Side-chain swaps in a nanobody against a coenzyme PQQ synthesis protein

The target was a coenzyme PQQ synthesis protein from Cyanobacteriota, possibly a single domain of it.

Target sequence: MLELTTKIVQKEDLIAANLGNEVMMMSLETDNYFALDSVGSEIWHLIQHPVTIAEICAALQERYAVSADTCLADTQAFLQRMIDEKVAHVVES

Starting nanobody, numbered sequentially along the chain: DVQLQASGGGSVQAGGSLRLSCVASQNISSFLLLGWYRQVPGSQRERVALILVDKINYAGSVEGRFTISRDNAKNSIYLQMNNLKPEDSAVYYCRAAYDDDYWGQGTQVTVSS

Predicted structure:
Amino acid sequence: MLELTTKIVQKEDLIAANLGNEVMMMSLETDNYFALDSVGSEIWHLIQHPVTIAEICAALQERYAVSADTCLADTQAFLQRMIDEKVAHVVES
Amino acid sequence: DVQLQASGGGSVQAGGSLRLSCVASQNISSFLLLGWYRQVPGSQRERVALILVDKINYAGSVEGRFTISRDNAKNSIYLQMNNLKPEDSAVYYCRAAYDDDYWGQGTQVTVSS
Repeated sequence: MLELTTKIVQKEDLIAANLGNEVMMMSLETDNYFALDSVGSEIWHLIQHPVTIAEICAALQERYAVSADTCLADTQAFLQRMIDEKVAHVVES
Repeated sequence: DVQLQASGGGSVQAGGSLRLSCVASQNISSFLLLGWYRQVPGSQRERVALILVDKINYAGSVEGRFTISRDNAKNSIYLQMNNLKPEDSAVYYCRAAYDDDYWGQGTQVTVSS
């Protein structure tokens, strides 16, 4: 379960490229190809280094007019999809 | 509907070179993902080389020996294969994707020792 204190980071076994404000990527583990929208692409760049979900939400709320509850729910859903696609993982400890 | 026609396979001795070509029936400039995969009977298809937008990736086993490229004017994707090894023997498939995912019919590469 993804919590506010959970740290997330990109996996290494992937390929990603920028197209405007969007990220196009493929998991080298699953061979799935997909695109991120501009908000998803911002979260993606934030997790280049291990960061907590709380830190991600704080960064997004500085840039977007969004409630804390909505920001958290959307960030959790997005990060869970990235974990399921095997392009991101939870940092233990 | 997009068709991909792969060619350039054949038999070669170890250390030799081959150049695979894949011609698309439509303009490839609209595809964001282009690639080459290979498969031996009884195994899963494996990634060899990809172009995603402006990024290129190679499988570790072929890095330094294979080069993927594209020619938008000829609607073609290429795989230059140098210093071939018997382990490189497989059917090679090209791939092109944007919204939909298209695959070529394959071209056989056989490398003898």

All structures and outcomes described here were computed, not measured.

Mutant 1. The predicted binding verdict for A97S in the binder was steady. In CDR3, A97 had rested against target Y33, whereas the more polar serine only grazed that ring. The weakened contact apparently mattered little, and the swap was not kept.

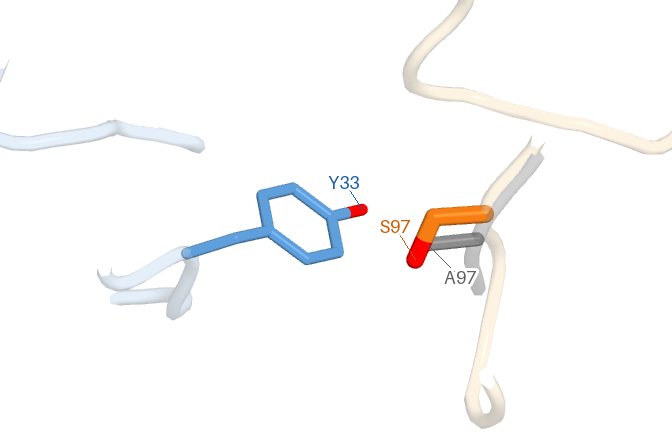
Binder swap A97S beside target Y33, with the old side chain in gray, the new one in orange and target residues in blue. Throughout, dashed lines are the polar contacts of just the one model drawn; the description keeps to bonds found in a majority of the models.

Mutant 2. Carrying L33W, the nanobody was predicted to bind more weakly than the best design so far, still the starting one. The CDR1 leucine had packed against target M26 and Y33. The mutant could not be placed reliably on the target, so crowding by the large indole was only a possible explanation.

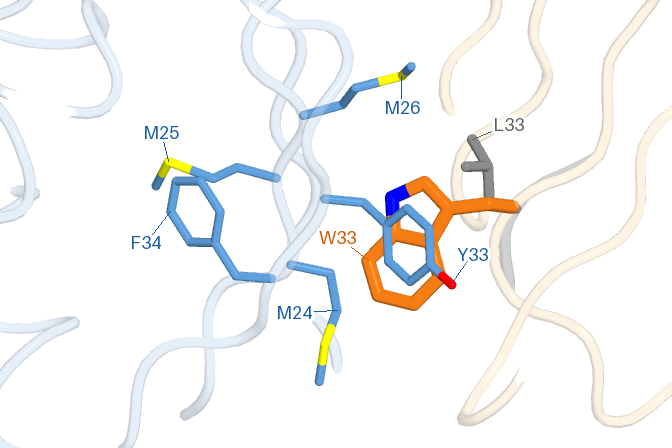
Binder swap L33W with target M24, M25, M26, Y33 and F34.

Mutant 3. With L33F and Y98T, the modelled complex was about as stable as before. Phenylalanine preserved the leucine's contacts with target M26 and Y33, and threonine in CDR3 brushed target Y33 as lightly as the tyrosine had. Binder L50 shifted from target M26 to I15. Neither swap was retained.

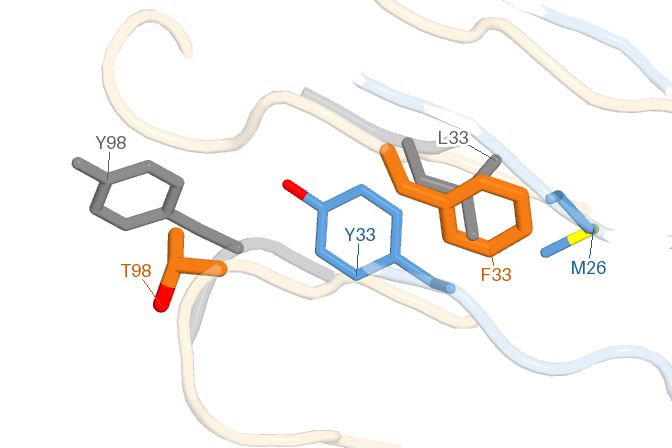
Binder swaps L33F and Y98T with target M26 and Y33.

Mutant 4. For L52F and Y98R together, the predicted verdict was improved binding. In CDR2, F52 kept the leucine's contacts with target I15, M24, M25 and Y33, gave up A16 and A17, and reached M26. An aromatic ring plausibly suited this methionine-rich strand surface. R98 made a backbone hydrogen bond to target Y33, which Y98 had hardly touched, while binder L32 lost target L19. The credit could not be divided between the swaps, and both were carried forward.

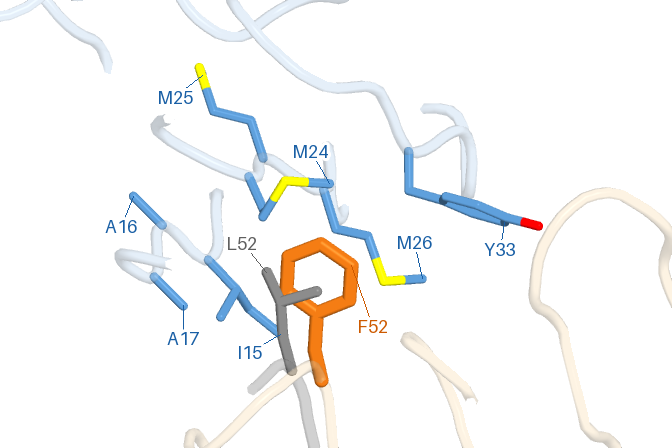
Binder swap L52F with target I15, A16, A17, M24, M25, M26 and Y33.

Mutant 5. Carrying N57E and A97R, the nanobody was a weaker predicted binder than the best design so far, now mutant 4. E57 in CDR2 still met target I15 and L28, and R97 still met target Y33. However, binder L32 lost target M24, binder L33 lost target Y33, and framework Y37 lost its hydrogen bond to target D31. Either charged side chain might have displaced these neighbors, and both were dropped.

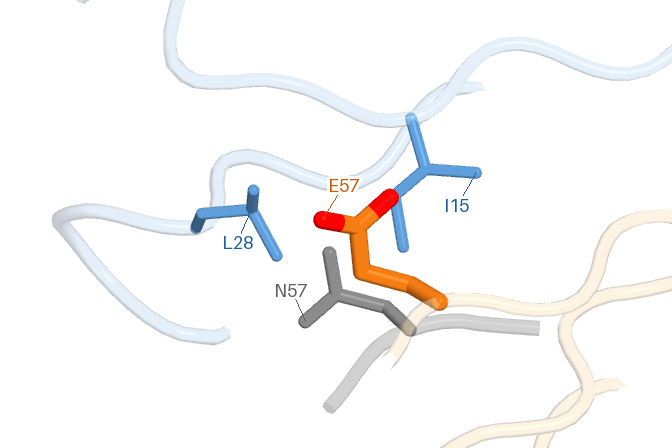
Binder swap N57E with target I15 and L28.

Mutant 6. Adding L33Y and D100Q made the modelled complex less stable. The new tyrosine kept target M26 but not target Y33, and Q100 in CDR3 lacked even the aspartate's faint contact with that ring. Binder L50 gained target I15, while binder L32 lost target M24. A hydroxyl may have fitted poorly at position 33, though its effect was not isolated. The pair was discarded.

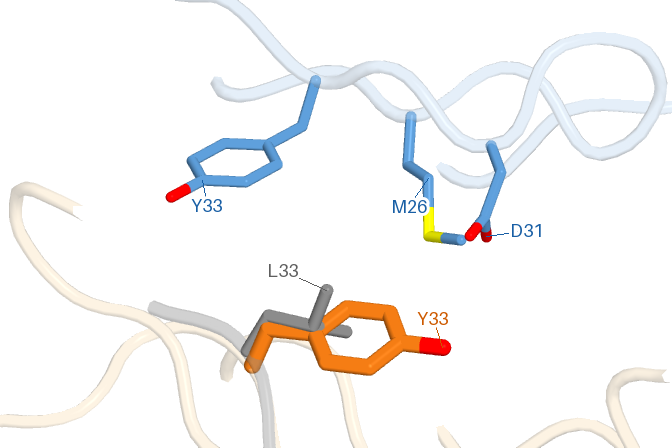
Binder swap L33Y with target M26, D31 and Y33.

Mutant 7. The computed verdict on L32W was worsened binding. This CDR1 leucine had lain against target M24, and tryptophan kept that contact while adding target Y33. The contacts did not explain the decline, and leucine stayed.

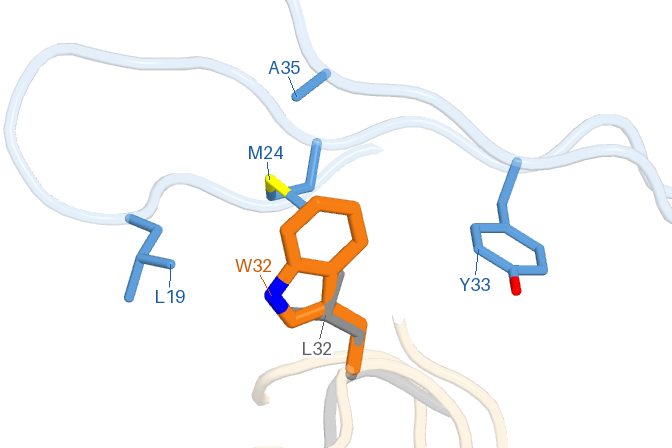
Binder swap L32W with target L19, M24, Y33 and A35.

Mutant 8. With V53Y and K55I in CDR2, the nanobody was expected to bind far more weakly than the best design so far. Y53 kept target A17 but exchanged M24 for L19, while I55 met target I15 and A17 as the lysine had. Binder R47 in the framework and R95 in CDR3 both lost salt bridges to target D31. This suggested that the swaps had shifted the binder away from its charge pairing, and neither was kept.

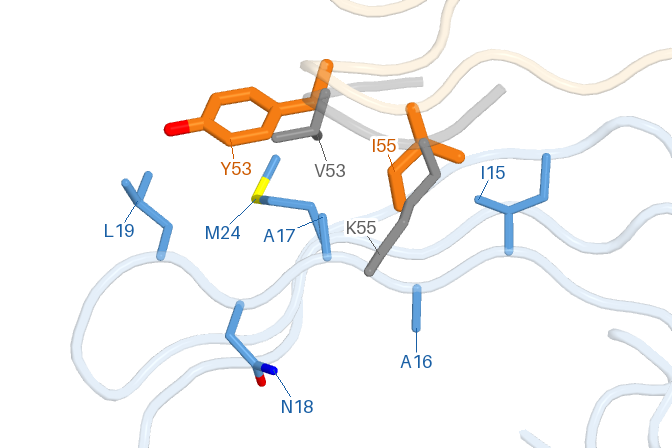
Binder swaps V53Y and K55I with target I15, A16, A17, N18, L19 and M24.

Mutant 9. Once the binder acquired F52Y, the complex was predicted to be less stable. Tyrosine retained all of the phenylalanine's packing and added a hydrogen bond to the backbone of target M25. Elsewhere, binder L32 lost target M24, and target D31 lost both its packing with binder Y37 and its salt bridge with binder R47. Accommodating the hydroxyl may have cost more than the new bond returned, and F52 stayed.

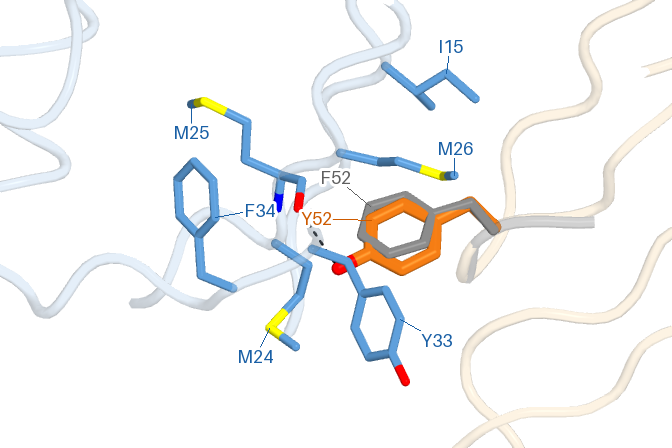
Binder swap F52Y with target I15, M24, M25, M26, Y33 and F34.

Mutant 10. For F52Q, the predicted verdict was much worsened binding. The ring had covered target I15, M24, M25, M26 and Y33, and with glutamine no dependable binding pose emerged. Together with the tyrosine result, this suggested that the patch preferred a wholly nonpolar partner. The swap was rejected.

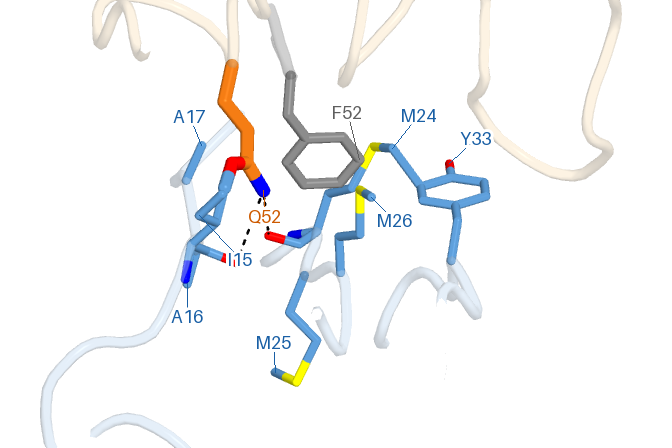
Binder swap F52Q with target I15, A16, A17, M24, M25, M26 and Y33.

Mutant 11. Carrying L33Y and D54S, the nanobody was a far weaker predicted binder than the best design so far. Binder L33 had packed against target M26 and Y33, while D54 in CDR2 had only skimmed target A17. The mutant's placement was too uncertain to assign new contacts. Tyrosine at position 33 had again accompanied a decline, but D54S could also have contributed, and both were dropped.

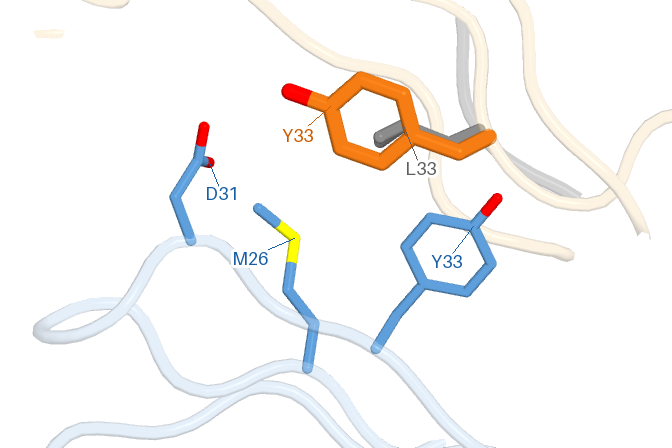
Binder swap L33Y with target M26, D31 and Y33.

Mutant 12. With A97G, the modelled complex became more stable. Glycine largely gave up the alanine's contact with target Y33, but binder D101 in CDR3 now packed against that tyrosine and hydrogen-bonded to it. Binder R95 also gained a hydrogen bond to the backbone of target D31. Removing the side chain probably gave CDR3 room or flexibility to settle, which serine and arginine would not have offered. The swap was carried forward.

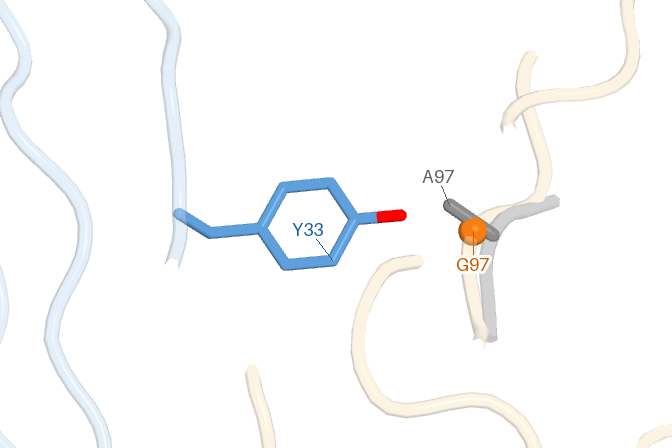
Binder swap A97G with target Y33.

Mutant 13. The computed verdict on L33W with N57L was much worsened binding relative to the best design so far, now mutant 12. Tryptophan still met target M26 and Y33, while L57 lay against target L28 instead of the asparagine's partner, I15. Binder L50 lost target M26, and binder D101 lost its hold on target Y33. Crowding by tryptophan would fit mutant 2, although N57L may have shared the cost. Neither was kept.

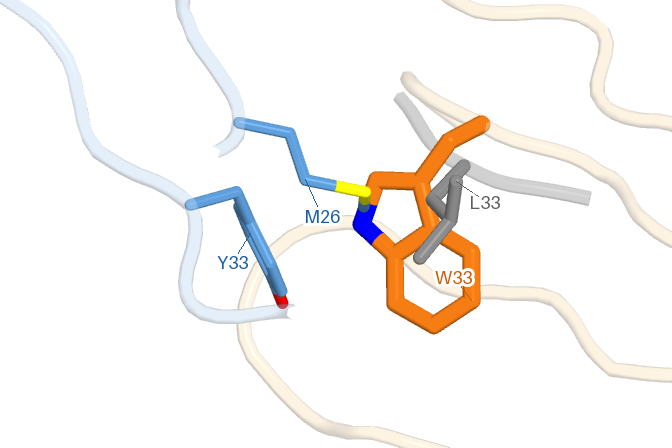
Binder swap L33W with target M26 and Y33.

Mutant 14. Carrying D54V, the nanobody was expected to bind more weakly than the best design so far. The aspartate had been at the fringe of target A17, and valine made no consistent contact. Binder K55 gained a hydrogen bond to the backbone of target A16, but binder R95 lost its salt bridge to target D31, and binder D101 stopped packing against target Y33. The aspartate may have helped shape CDR2, and it was left in place.

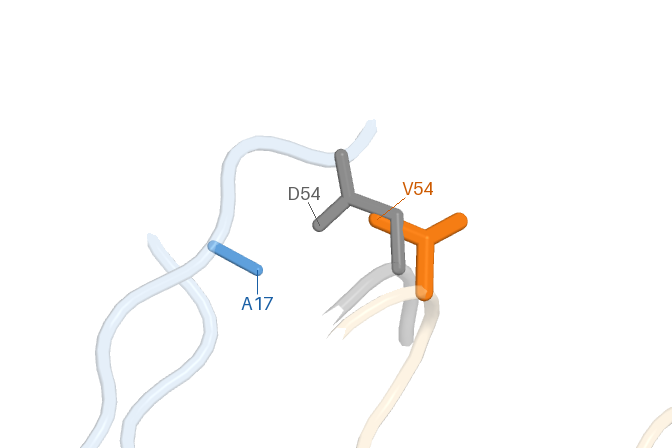
Binder swap D54V with target A17.

Mutant 15. When the binder acquired V53A, the complex was predicted to be less stable. Valine had packed against target A17 and M24, whereas alanine scarcely reached A17, and the salt bridge from binder R95 to target D31 disappeared. Both alanine and the earlier tyrosine lost target M24, suggesting that valine's size suited this spot. Valine stayed.

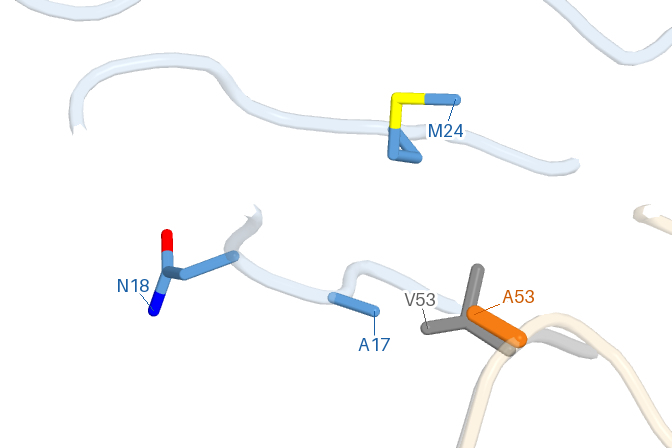
Binder swap V53A with target A17, N18 and M24.

Mutant 16. For L50W, the predicted verdict was much worsened binding. The CDR2 leucine had met target M26, and tryptophan extended that packing to target I15 and L28. The contacts did not account for the loss, though the bulky ring may have strained the fit. The swap was discarded.

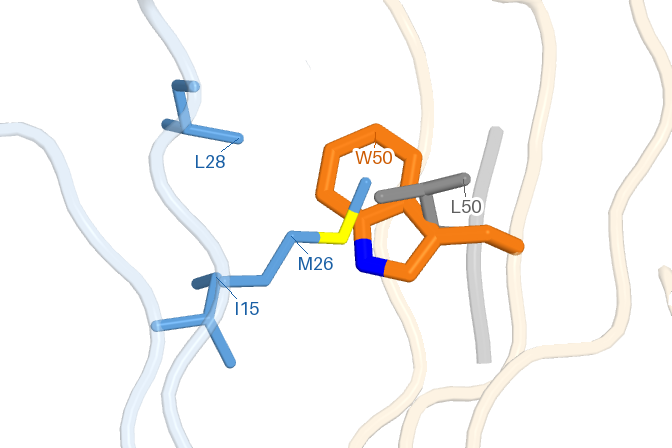
Binder swap L50W with target I15, M26 and L28.

The best design overall was mutant 12, which carried L52F, A97G and Y98R. It was predicted to bind far better than the starting nanobody, with moderate confidence in the modelled interface.

Final sequence: DVQLQASGGGSVQAGGSLRLSCVASQNISSFLLLGWYRQVPGSQRERVALIFVDKINYAGSVEGRFTISRDNAKNSIYLQMNNLKPEDSAVYYCRAGRDDDYWGQGTQVTVSS

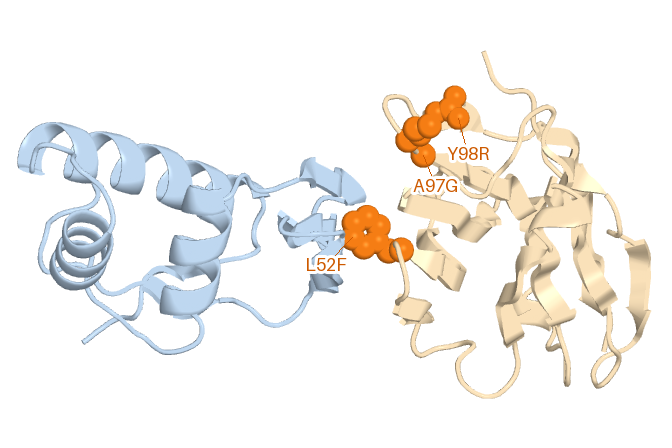
The whole final complex, with the target in pale blue, the binder in pale orange and the side chains that differ from the start as orange spheres.

Against this target, the predictions favored nonpolar cover for the strand surface formed by I15, A17, M24, M25, M26 and Y33. On the binder, that meant phenylalanine at 52, leucines at 32, 33 and 50, and valine at 53, with K55 and N57 lying against target I15. They also favored polar partners for target D31, supplied by binder Y37, R47 and R95, and a glycine at 97, with neighboring R98 and D101 hydrogen-bonding to target Y33.

The predictions disfavored tryptophan at binder positions 32, 33 and 50, tyrosine or glutamine at 52, alanine at 53 and valine at 54. Tyrosine at 33 or 53 and arginine at 97 also fared poorly, but were tested only alongside other swaps. Added contacts did not guarantee better predicted binding, and several of the weaker mutants had loosened their grip on target D31.